Swaps in a nanobody against glycine cleavage system H protein

The target is the glycine cleavage system H protein from Planctomycetota: MSDQATTRPDDRKYLKSHEWMKIDGDTALIGITDHAVDELCSGNEGDLVYCDLPEVGRLVEAGQTFGEIESVKAVADLNCPVDGEVVEVNAEIEDHLEILSRDPWNEGWMIRVRITGSIDESEMMDAAGYNAFVAE

The starting binder is a nanobody: ELQLVESGGGLVQAGGSLTVSCAASGRASSNYPKGWSRQAPGKERELVAVISLNGRTSYADTVKGRFTISRDNAKNTLYLQMNSLKPEDTAMYYCAALDFFSREVRYWGQGTQVTVSG

Backbone model:
Amino acid sequence: MSDQATTRPDDRKYLKSHEWMKIDGDTALIGITDHAVDELCSGNEGDLVYCDLPEVGRLVEAGQTFGEIESVKAVADLNCPVDGEVVEVNAEIEDHLEILSRDPWNEGWMIRVRITGSIDESEMMDAAGYNAFVAE
Amino acid sequence: ELQLVESGGGLVQAGGSLTVSCAASGRASSNYPKGWSRQAPGKERELVAVISLNGRTSYADTVKGRFTISRDNAKNTLYLQMNSLKPEDTAMYYCAALDFFSREVRYWGQGTQVTVSG
């Protein structure tokens, strides 16, 4: 029985809707957690089947949906944690959804947003807080 | 696009029963948790019943014990059985499809009116 509590990176913030955000200068890199993938694919009855990501240049606001992800079992919105402009999209995700199961952290980033306002971190968690949140 | 179409509303006397239905169609329509909201005149919408993808149900306190949410996955249809109806239950009843993680409503139906007299 291995403890998974320390496998989630400490270099980013986590949302209750299961996105992560890693600040890199004036940009935020955004993806979803291993827990989000597990919930979508739970019971091996639902592989990931579809992911829709925005185009570069899309303006986004904190709390706004930037895309969606679908498994055989469920569909979920992908929520943006910051105000900004999408400046990079991971072109590999839509055709290679298995990346999200293999490495949701490094290979599995989804979008990069140039931040255009202050960041409200009041609803965000560090890794320890997120680990406690998903264990409830 | 996901579409939700309610039916079965009408006029019913206090103490009576009524079932409303919601037919879901469109891409991935069975992959959303579903619920019923209602909006009485001059009030905000109130989520009164939810059924999760695994079949677990939850209810607002104002309807618990009187309302039952259910679904028929083969027909892609959601139901709300309303018993012991009161004039306060008079409202437009909306079918809702919720986001899997946030539980916020992503799609609404057009609504069906339930009026409880007496």

The site combines acidic and nonpolar residues, chiefly along the target's Glu68 to Asp77 strands and loop and on a helix bearing Ala36, Glu39 and Leu40. The binder's CDR1 meets target Glu70 to Val75, while CDR3 reaches the helix, Ala76 and Asp77. Numbering is sequential along each chain, not by an antibody scheme. All structures and binding effects are computed, presumably plausible but unmeasured.

Swapping binder asparagine 31 to threonine and aspartate 99 to lysine is predicted to make binding weaker than for the starting design, which remains the incumbent. Originally, Asn31 hydrogen-bonds to the target backbone at Ser71, Val72 and Val75, and Asp99 does so at Asp77. The variant cannot be placed reliably, and neither swap can be blamed alone.

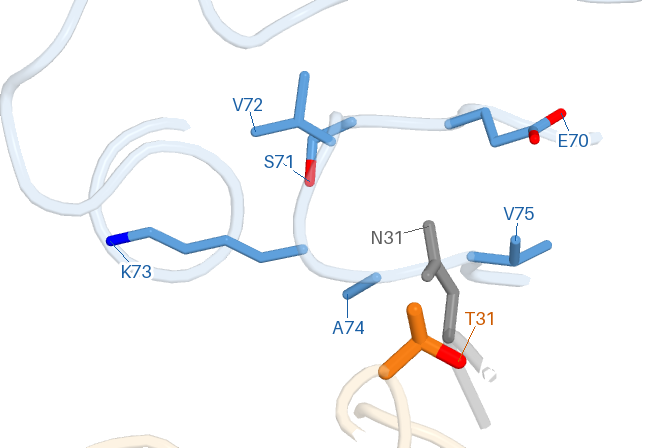
Binder asparagine 31 to threonine, with the old side chain gray, the new one orange and target Glu70 to Val75 blue. Here and below, any dashes link polar atoms that lie close in one sampled model; some don't hold up in repeat predictions, and the text doesn't count them.

Predicted binding strength for the arginine 56 to glycine variant seems higher than for the incumbent. Neither residue at this CDR2 position keeps contact with the target, so the contacts do not explain the gain. Gly56 is carried forward.

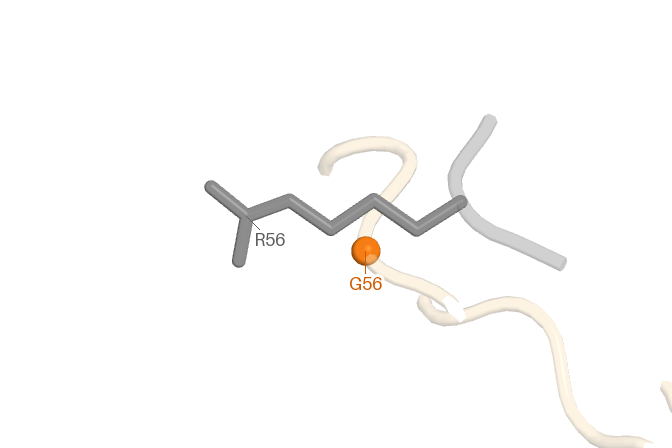
Binder arginine 56 to glycine, with no target residue near enough to draw.

Changing tyrosine 32 to isoleucine is expected to lower binding. The CDR1 tyrosine rests against target Val75, whereas the variant has no dependable placement. A flat ring may suit this spot better than a branched chain, and Tyr32 stays.

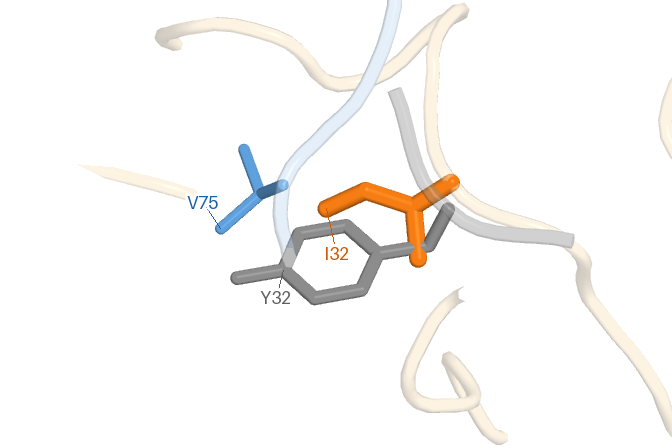
Binder tyrosine 32 to isoleucine, beside target Val75.

The computed binding outcome for aspartate 99 to threonine, against the incumbent, is a loss. Asp99 in CDR3 hydrogen-bonds to the backbone of target Asp77 despite their like charges, and touches Ala76. Threonine only leans on Asp77. The bond appears to be worth more than relief from repulsion, and the swap is dropped.

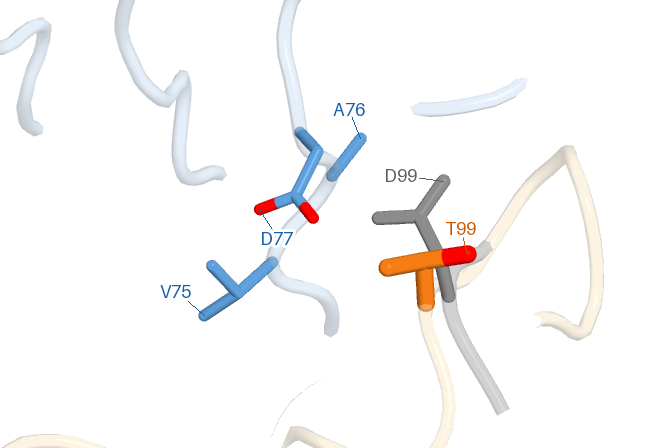
Binder aspartate 99 to threonine, with target Val75, Ala76 and Asp77.

Swapping phenylalanine 100 to tryptophan and phenylalanine 101 to asparagine is predicted to make binding much weaker. In the incumbent, both CDR3 rings lie against target Leu40 and Ala76, with Phe100 also reaching Glu39, Lys73 and Ala74, and Phe101 reaching Ser17, His18 and Ala36. The variant's position is uncertain. Enlarging one ring while replacing the other with a polar group may disrupt this packing, though the effects cannot be separated. Neither swap is kept.

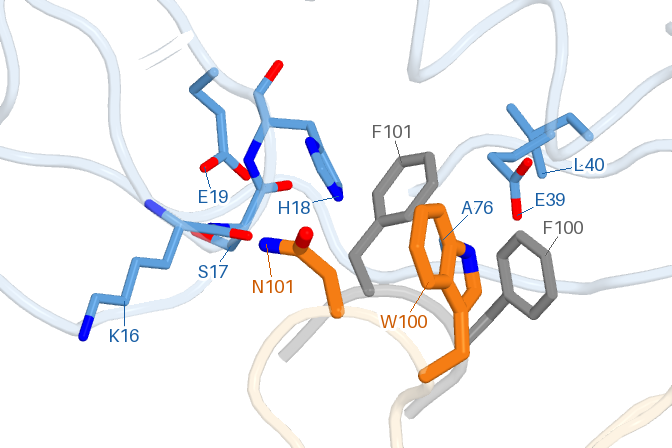
Binder phenylalanine 100 to tryptophan and phenylalanine 101 to asparagine, overlaid on the earlier pose, with target residues including His18, Glu39, Leu40 and Ala76.

Modelled binding for the alanine 28 to histidine variant appears stronger than for the incumbent. Alanine only grazes target Glu70 and Val75, while histidine hydrogen-bonds to the first and sits against the second, which plausibly explains the gain. Elsewhere, binder Phe101 picks up target Ile69, and binder Asp99 leaves target Ala76. His28 joins the incumbent.

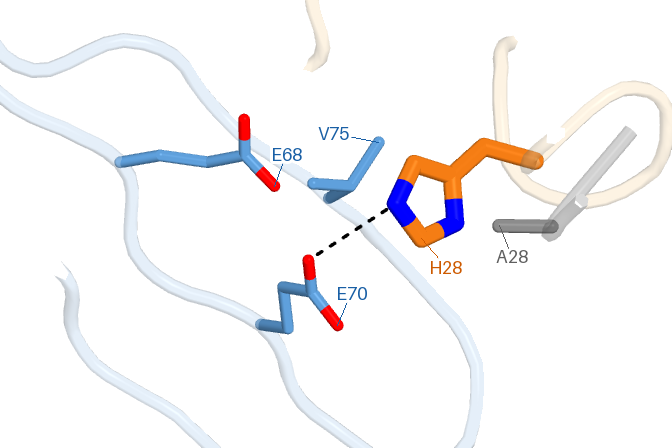
Binder alanine 28 to histidine, with target Glu68, Glu70 and Val75.

Changing aspartate 99 to lysine on its own is expected to lower binding sharply. Although a positive charge might seem suited to target Asp77, lysine loses the backbone hydrogen bond and finds no lasting contact. Binder Phe101 also trades target Ser17 and Ile69 for Glu39, and a new bond from binder His28 to target Glu68 apparently fails to compensate. Asp99 is retained.

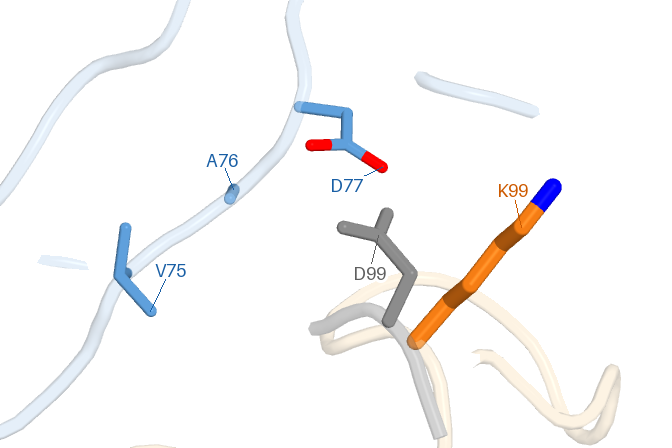
Binder aspartate 99 to lysine, with target Val75, Ala76 and Asp77.

For asparagine 31 to alanine together with serine 102 to threonine, the predicted binding outcome is a loss. Ala31 keeps the backbone-to-backbone bond with target Val75 but gives up the hydrogen bond and packing at Lys73. Either residue at binder position 102 only brushes target Ser17 and Asn79, while binder Phe101 loses target Ser17 and Ile69. Neither swap is isolated, and both are discarded.

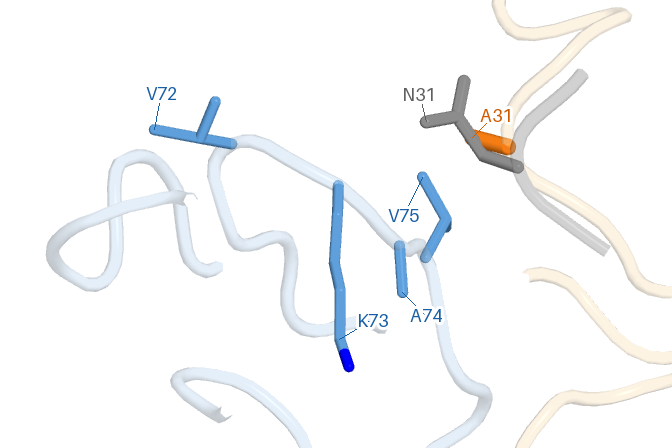
Binder asparagine 31 to alanine, with target Val72 to Val75.

Swapping arginine 106 to lysine should make modelled binding tighter. Both CDR3 side chains lie against target Asp77 and form a salt bridge with it, so the contacts leave the difference unexplained. Lys106 is carried forward.

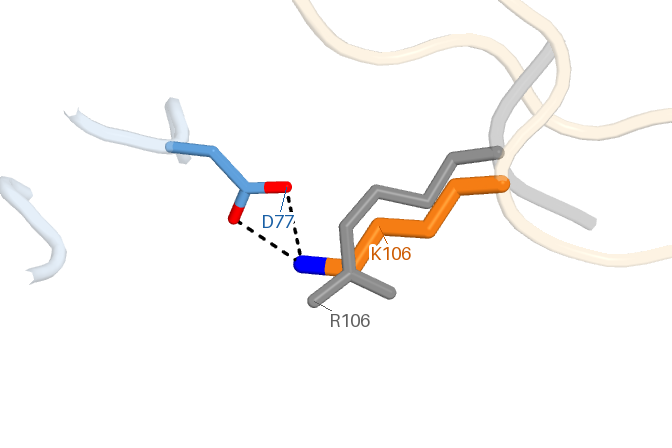
Binder arginine 106 to lysine, beside target Asp77.

Computed binding strength for the phenylalanine 101 to tryptophan variant seems far lower than for the incumbent. Tryptophan keeps target His18, Ala36 and Ala76 and adds Glu39, but loses Ser17, Leu40 and Ile69. Binder Asp99 also loses its bond and packing with target Asp77, although binder His28 gains contacts with target Glu68 and Glu70. The larger ring probably fits poorly and displaces its loop neighbours. Phe101 stays.

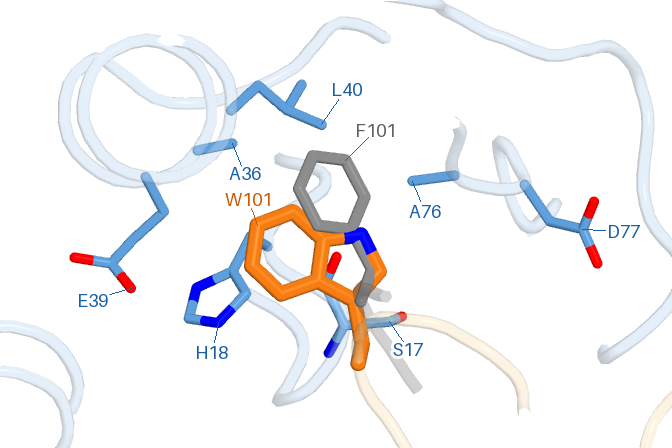
Binder phenylalanine 101 to tryptophan, with target Ser17, His18, Ala36, Glu39, Leu40, Ala76 and Asp77.

Changing tyrosine 32 to isoleucine in the present incumbent is predicted to reduce binding. Isoleucine still touches target Val75, but binder Asn31 loses its bond to the target's Lys73 backbone and its packing against Val75, and binder Phe101 loses target Ile69. Tyrosine may help position other interface residues, and it is kept.

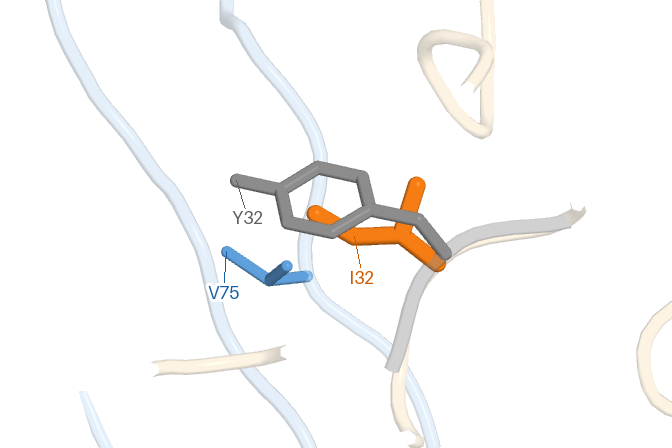
Binder tyrosine 32 to isoleucine, next to target Val75.

The expected binding outcome for asparagine 31 to aspartate, relative to the incumbent, is a loss. The backbone pairing with target Val75 survives, but the hydrogen bonds to the Val72 and Lys73 backbone disappear. Aspartate lacks the amide's hydrogen-bond donor and brings a negative charge near target Glu70, either of which could be costly. The incumbent is unchanged.

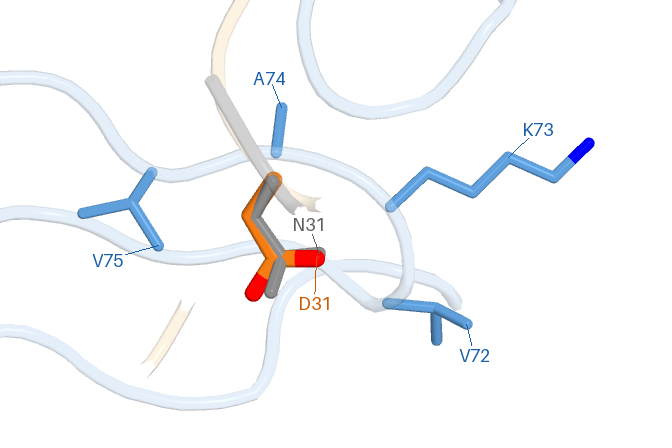
Binder asparagine 31 to aspartate, with target Val72 to Val75.

Swapping serine 102 to glutamine should make predicted binding weaker. Serine skims target Ser17, and glutamine extends to Thr65, Asp77 and Asn79 without engaging any firmly. Binder Phe101 meanwhile loses target Ile69, suggesting that the added length disturbs nearby packing for little return. Ser102 remains.

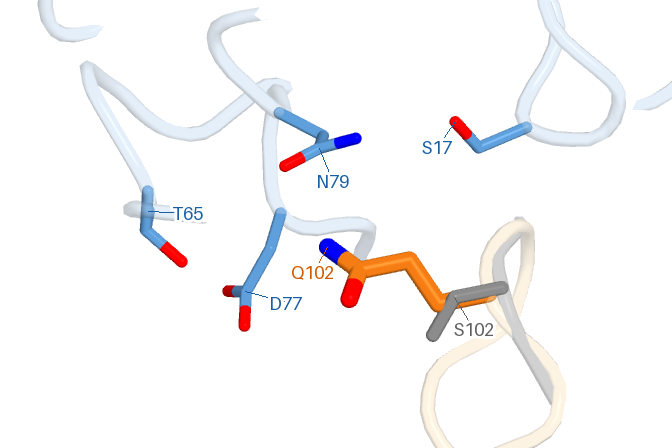
Binder serine 102 to glutamine, with target Ser17, Thr65, Asp77 and Asn79.

Modelled binding for the variant combining asparagine 31 to lysine and lysine 106 to arginine seems stronger than for the incumbent. Lys31 adds a salt bridge to target Glu70 and bonds to the backbone of Ser71 and Val72 instead of Val72 and Lys73, while preserving the packing and the Val75 pairing. Arg106 holds target Asp77 as lysine does. The new salt bridge is a plausible contributor, but no variant isolates it. Both swaps are kept.

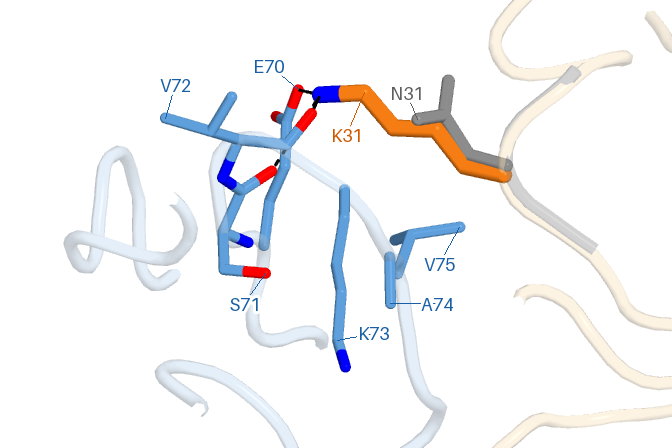
Binder asparagine 31 to lysine, with target Glu70 to Val75.

Changing phenylalanine 100 to leucine is predicted to raise binding. Leucine keeps target Glu39, Leu40 and Ala76 and gives up Ala74, while binder Arg103 gains a salt bridge with target Glu39. The smaller hydrophobic side chain may leave room for that pair to form. Leu100 is adopted.

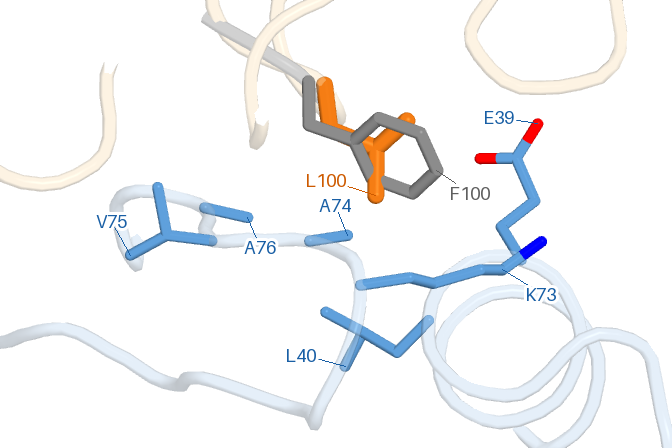
Binder phenylalanine 100 to leucine, with target Glu39, Leu40 and Lys73 to Ala76.

The best design overall differs from the start by His28, Lys31, Gly56 and Leu100, with position 106 back at arginine. Its interface is modelled confidently, and it is predicted to bind far better than the starting nanobody: ELQLVESGGGLVQAGGSLTVSCAASGRHSSKYPKGWSRQAPGKERELVAVISLNGGTSYADTVKGRFTISRDNAKNTLYLQMNSLKPEDTAMYYCAALDLFSREVRYWGQGTQVTVSG

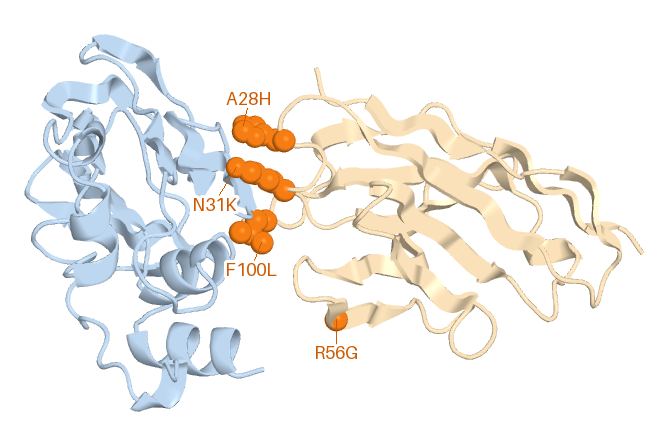
The whole final complex, with the target pale blue, the binder pale orange and side chains that differ from the start as orange spheres.

Against this target, the predictions favor well-fitted hydrophobic packing flanked by partners for the acidic residues. In CDR3, that means leucine at 100 and phenylalanine at 101 against target Leu40 and Ala76, Arg103 toward target Glu39, and a positive side chain at 106 for target Asp77, with lysine ahead in the only isolated comparison. Binder position 99 favors aspartate, apparently for its backbone hydrogen bond. In CDR1, the preferred set is histidine at 28 and lysine at 31 by target Glu70, with tyrosine at 32 on target Val75. Glycine is preferred to arginine at binder position 56, for no evident reason. In the binder, the predictions argue against tryptophan at 101, lysine or threonine at 99, aspartate at 31, isoleucine at 32 and glutamine at 102.